# Reading a minibinder's interface with single-stranded DNA-binding protein

A phenylalanine marks the very end of this target, single-stranded DNA-binding protein. It closes an acidic tail that, together with a face built from strands, forms the site for a 72-residue helical minibinder.

Target sequence: MINNVTLVGRLVRDPELKYTASNIANTKVTLAVNRRFKNATGEREADFINLVLWKQNAENFANWMHKGGLVGIVGSIQTRNYENQQGQRVYVTEVLVDHFQSLESRPENQSNQQHPRQPAPVQSRQENPFSNSKPMDISDDELPF

Starting binder: DMFLRRLERLLVEAGRMAPYSKHFLRALMRSFRRTYREIETNPAIGPETAREIMDSMLAVAEDVHDAARRQQ

Structures and outcomes here are computed, not measured, so every binding effect is a prediction. Each candidate makes replacements in the reference, the best binder so far, and is compared with it.

## Q71→H

True or false: Q71→H changes predicted binding very little.

Result: True, and the reference stands. Near the end of helix 3, Q71 hydrogen-bonds to the backbone of target L103 and E104. In a shifted pose, histidine keeps the E104 bond and the packing against target S105, suggesting that the L103 bond is dispensable here.

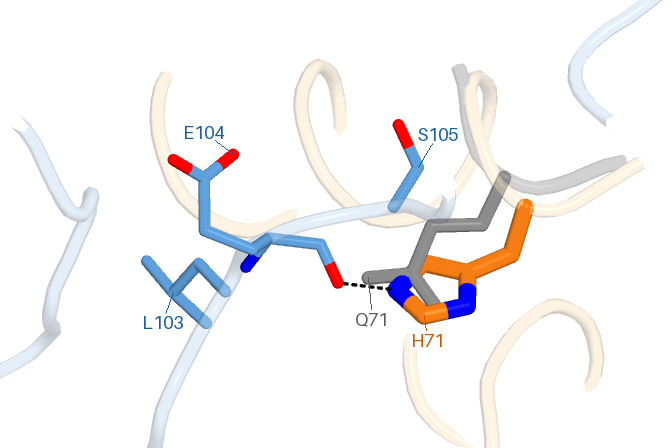
Q71→H beside target L103, E104 and S105, with the old side chain gray, the new one orange and target residues blue. Throughout, dashed lines are the polar contacts of just the one model drawn; the discussion ignores those that don't recur across predictions.

## P19→G/Y20→F

Could P19→G/Y20→F cost the binder some of its grip?

Result: Yes, the predicted grip loosens. In this loop, glycine loses proline's faint contacts, while phenylalanine rests on target Q101 and L103 as tyrosine does. The pose moves, and binder Q71 loses its bond to target L103. Added flexibility or the missing hydroxyl could be responsible.

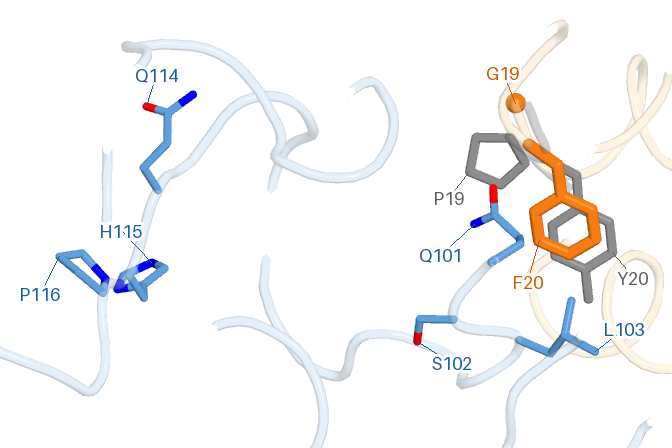
P19→G/Y20→F near target Q101, L103 and Q114.

## M29→F

Suppose M29→F enters helix 2. What happens to binding?

Result: Predicted binding stays put, and so does the reference. Both side chains lie against target F145, which seems to accept either hydrophobic partner. The shifted pose brings binder F32 onto target T6 without a clear benefit.

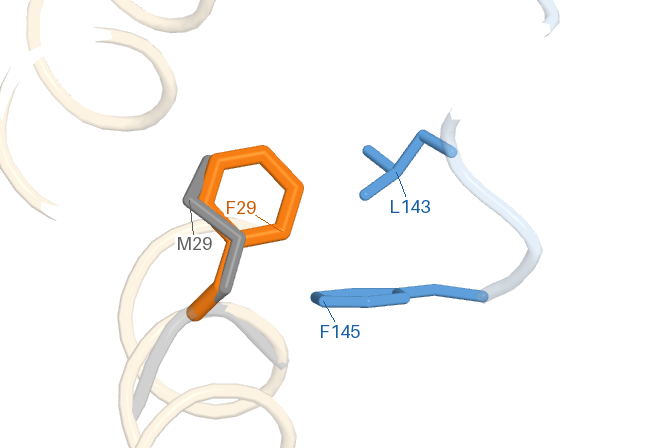
M29→F beside target L143 and F145.

## R33→H/A67→Q

Is R33→H/A67→Q a stronger or weaker binder than the reference?

Result: Far weaker in the prediction, with no reliable pose. In the reference, R33 on helix 2 only grazes target F145, while A67 on helix 3 sits against target L103. A longer, polar glutamine may fit poorly there, but neither replacement is tested alone.

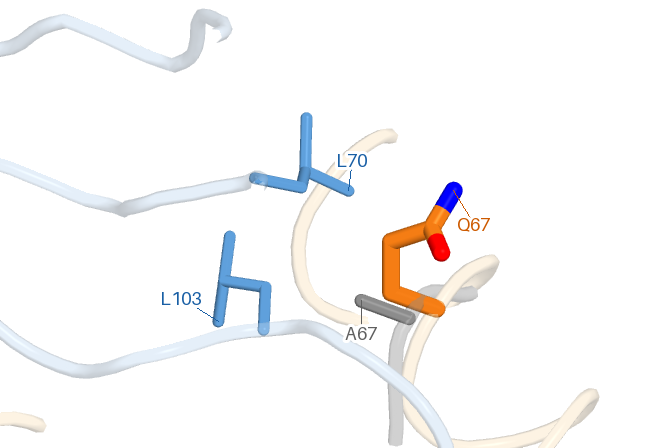
A67→Q with target L70 and L103.

## E52→V/R70→Y

True or false: E52→V/R70→Y changes predicted binding very little.

Result: False; it deteriorates. On helix 3, valine gives up glutamate's faint contact with target R36, while tyrosine brushes target S105, where arginine has no steady partner. The pose shifts, and such marginal contacts leave the decline unexplained.

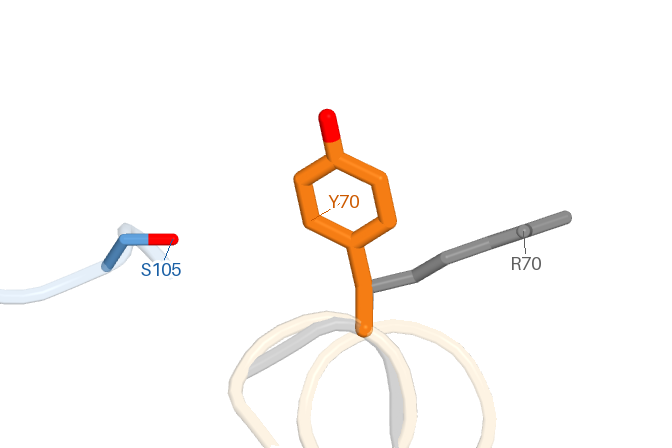
R70→Y near target S105.

## S31→A/R33→M

Could S31→A/R33→M weaken the binder's hold?

Result: No, the predicted hold tightens, and this candidate becomes the reference. On helix 2, alanine trades serine's hydrogen bond to target N4 for light contact with N4, T6 and V74. Methionine has no steady partner, but the pose shifts and binder R30 reaches target L143. A smaller residue may let the helix settle differently, though neither replacement can take sole credit.

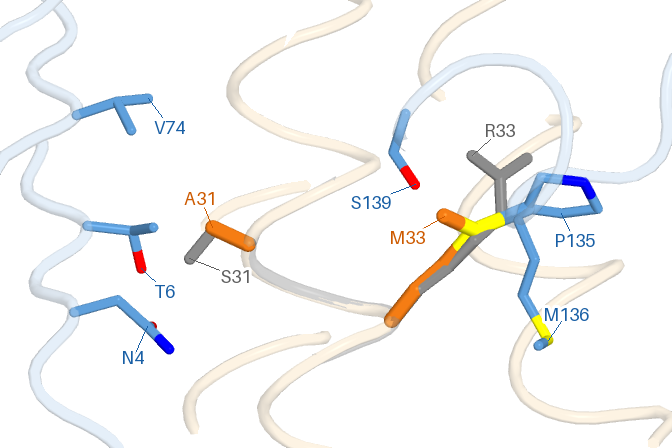
S31→A/R33→M with target N4, T6, V74 and M136.

## Y20→F/D66→E

What happens to binding if Y20→F/D66→E is introduced?

Result: Predicted binding decreases. The ring at position 20 still meets target Q101 and L103, and neither acid at position 66 of helix 3 has a steady partner. The pose moves, and binder R30 leaves target L143. Both candidates carrying Y20→F decline, hinting that the hydroxyl matters, although each includes another replacement.

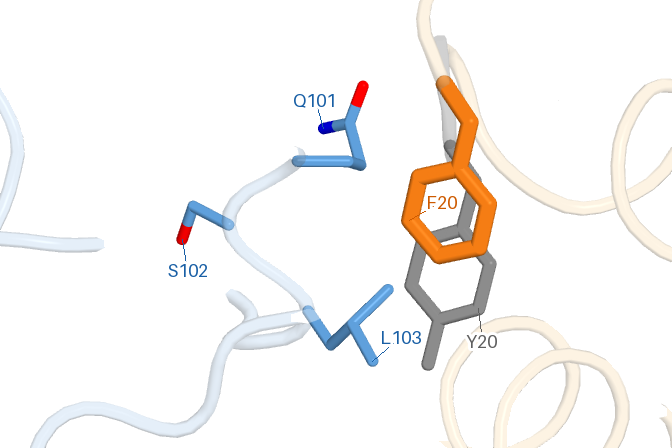
Y20→F beside target Q101, S102 and L103.

## T35→I/R37→M

Does T35→I/R37→M bind more strongly or more weakly than the reference?

Result: More weakly, by prediction. On helix 2, isoleucine substitutes packing against target I2 and N4 for threonine's hydrogen bond to N4. Position 37 has no steady contact either way, and binder R30 loses target L143. The amide of N4 may prefer a polar neighbor, though removing arginine's charge could also matter.

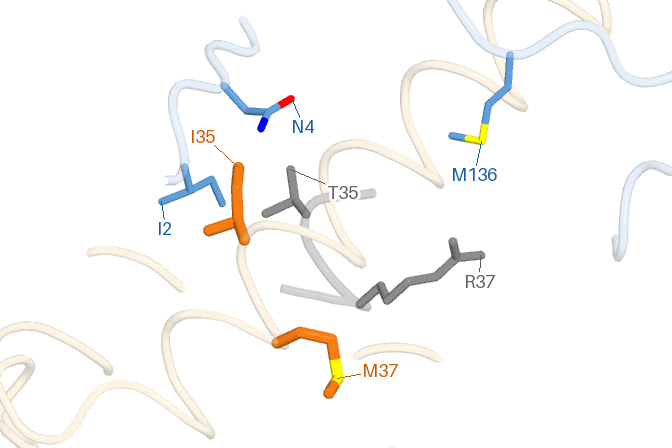
T35→I/R37→M near target I2, N4 and M136.

## L25→K

True or false: L25→K leaves predicted binding nearly unchanged.

Result: False; it worsens. Neither residue at this helix 2 position steadily touches the target, yet the pose shifts and binder R30 loses target L143. The effect may be indirect, perhaps because a charge disturbs the binder's own hydrophobic packing.

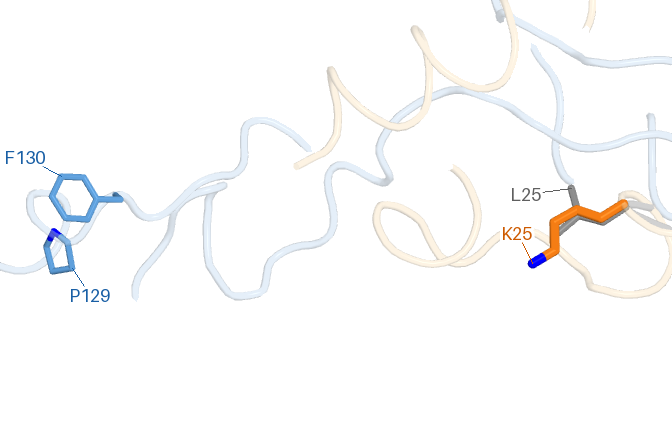
L25→K with target P129 and F130.

## H23→K

Could H23→K cost the binder some grip?

Result: No, the predicted grip tightens, giving a new reference. Early in helix 2, histidine scarcely reaches target H99, whereas lysine packs against it, plausibly thanks to its long, flexible chain. Binder R30 loses target L143 here too, so that loss alone is a poor explanation for the earlier declines.

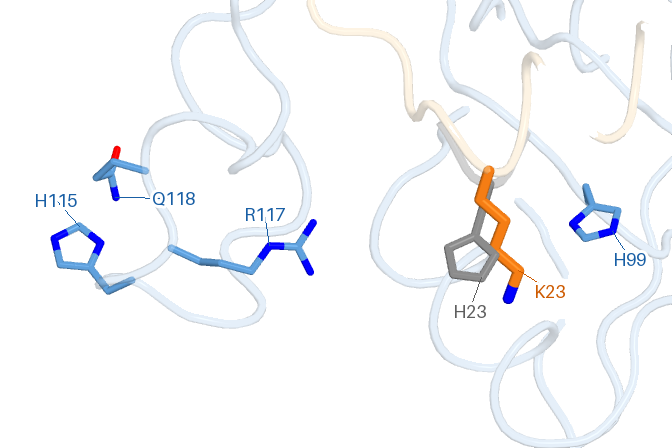
H23→K near target H99, H115 and R117.

## D55→Q/V60→Q

Suppose helix 3 receives D55→Q/V60→Q. What happens to binding?

Result: Predicted binding falls sharply, and no dependable pose emerges. In the reference, D55 skims target R36 and V60 rests on target T6. Putting a polar amide into the valine's packing site may be costly, but its effect cannot be separated from that of the lost acid.

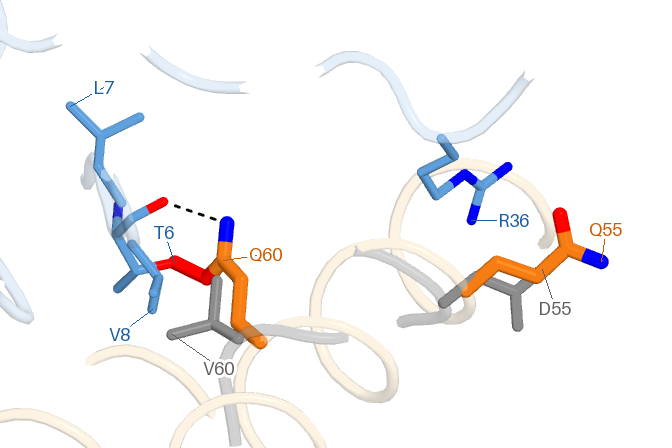
D55→Q/V60→Q with target T6, V8 and R36.

## R34→Q

Is R34→Q a stronger or weaker binder than the reference?

Result: Stronger in the prediction, and it is carried forward. Arginine on helix 2 only brushes target I2, N4 and I138. Glutamine hydrogen-bonds to N4 and lies against target M136 and I138, so its shorter, neutral side chain appears to link the folded region with the tail. Binder M29 also gains target P144, while R30 bonds to the I138 backbone and regains L143.

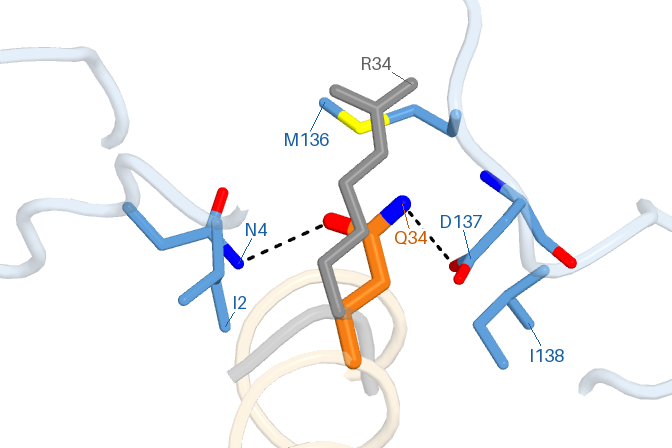
R34→Q among target I2, N4, M136 and I138.

## P19→G/Q34→R

True or false: P19→G/Q34→R makes little difference to predicted binding.

Result: False; it deteriorates. Restoring arginine removes glutamine's bond to target N4 and its packing on M136 and I138, while glycine loses proline's light contacts. Binder T35 gains a bond to N4, but Y20, K22 and M29 lose interactions. This fits a preference for glutamine, though glycine may contribute.

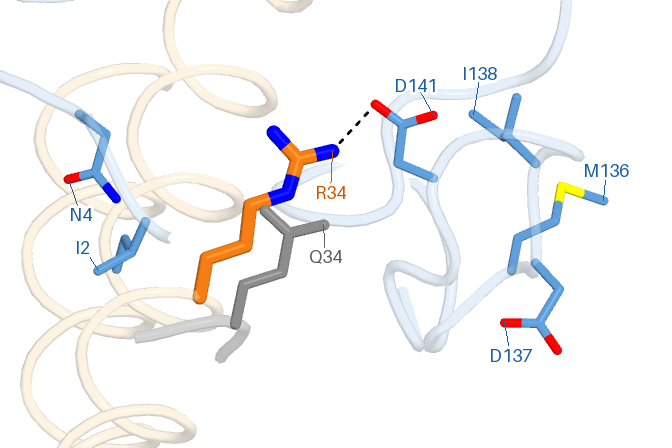
Q34→R near target I2, N4, M136 and I138.

## L11→Y

Could L11→Y loosen the binder's grip?

Result: Yes, the predicted grip loosens greatly, leaving no trustworthy pose. L11 on helix 1 packs against target F145. Tyrosine's larger ring and polar hydroxyl may crowd that spot or disrupt the binder's helical bundle.

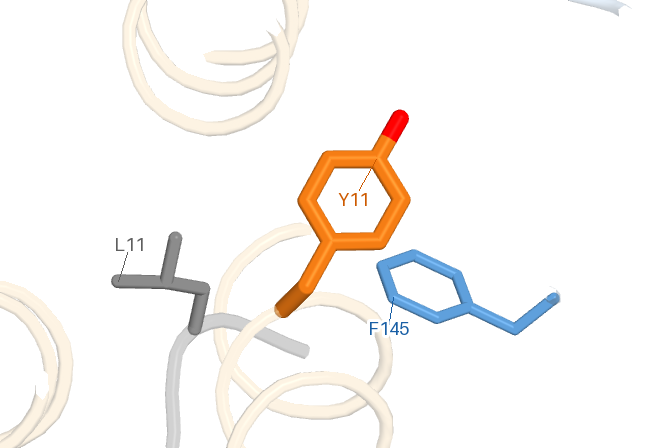
L11→Y with target F145.

## A31→I

What happens to binding when A31→I is introduced?

Result: Predicted binding drops steeply, and the complex cannot be modeled with confidence. In the reference, A31 sits against target N4 and hydrogen-bonds to it through its own backbone. Serine and alanine are both accommodated, so branched isoleucine is probably too bulky for this close approach.

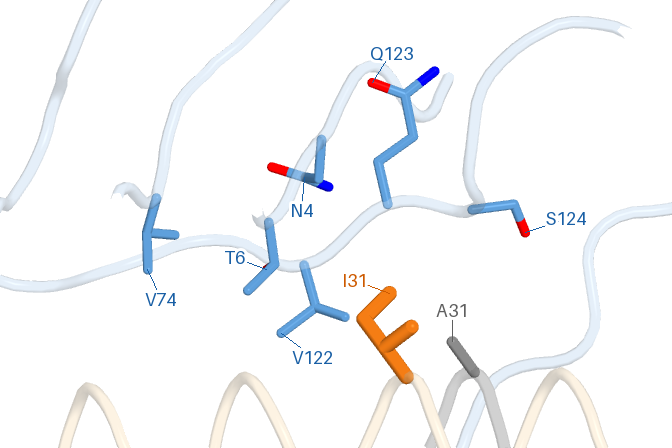
A31→I with target N4, T6 and V74.

## R26→T

Is R26→T a stronger or weaker binder than the reference?

Result: Neither; it is predicted to be about on par, and R26 stays. This helix 2 arginine forms a salt bridge with target D140, packs on L143 and F145, and bonds to the F145 backbone. Threonine keeps only the F145 packing, and binder E8, K22 and M29 lose tail contacts. Binder Q71 gains a bond to target E104, but why so much loss matters so little is unclear.

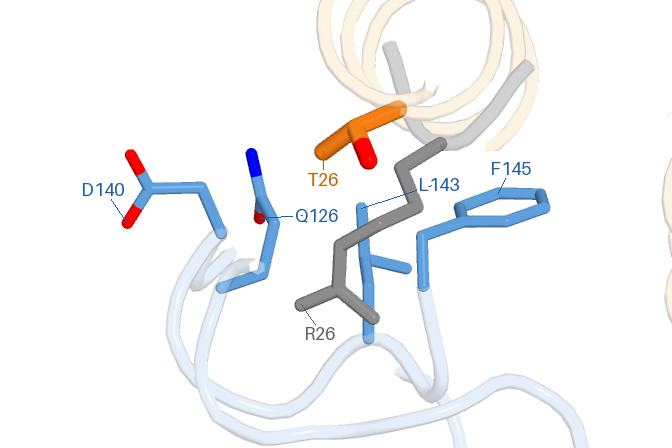
R26→T beside target D140, L143 and F145.

## F24→V/E38→I

True or false: F24→V/E38→I changes predicted binding very little.

Result: False; it deteriorates severely, with no credible pose. On helix 2 of the reference, F24 spreads across target G72, I73, V74, H99, F100 and Q101, while E38 meets target I2. Valine probably cannot fill the ring's place, although E38→I may share the blame.

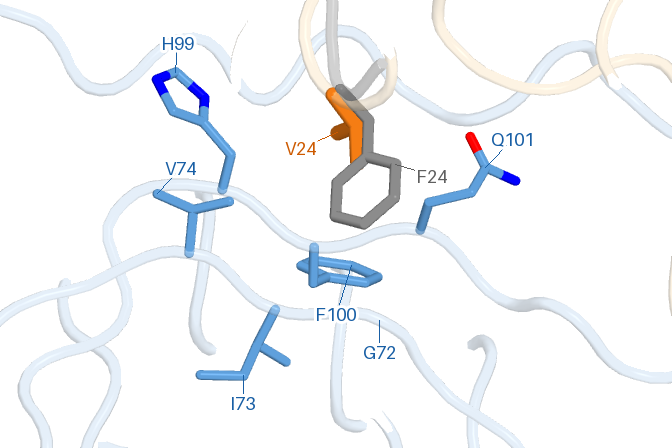
F24→V with target G72, I73, V74, H99, F100 and Q101.

## The resulting design

The best design carries H23→K/S31→A/R33→M/R34→Q. It has a confidently modeled interface and is predicted to bind far better than the start.

Final binder: DMFLRRLERLLVEAGRMAPYSKKFLRALMRAFMQTYREIETNPAIGPETAREIMDSMLAVAEDVHDAARRQQ

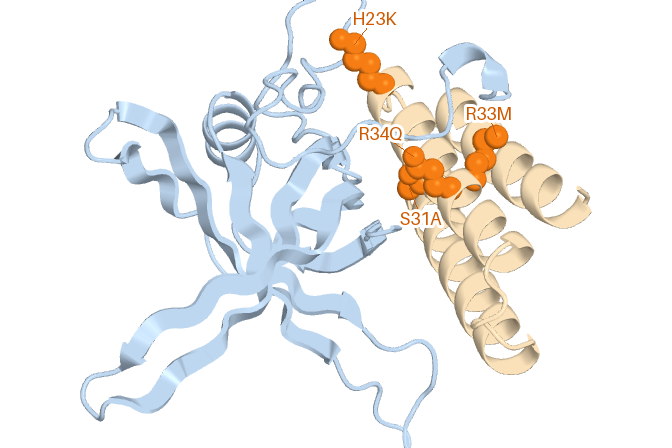
The final complex, with the target pale blue, the binder pale orange and side chains that differ from the start as orange spheres.

## What this target wants

On the target's strands, the predictions favor keeping aromatic F24 and compact nonpolar residues at binder positions 28, 60 and 67. Near target N4, they favor a small residue at 31 and glutamine at 34. Lysine is preferred to histidine at 23, although its contact with target H99 is not steady in the final model.

In the tail, target F145 meets hydrophobic binder residues L11, V12, L25 and M29, with phenylalanine also tolerated at 29. Binder M33 packs along the tail, and R26, R30 and R37 pair with its acids, though the R26 salt bridge appears dispensable.

The predictions most clearly discourage tyrosine at 11, isoleucine at 31 and lysine at 25. On the less certain evidence of paired replacements, they also argue against shrinking F24, placing glutamine at 60 or 67, making position 35 hydrophobic, or altering loop residues P19 and Y20.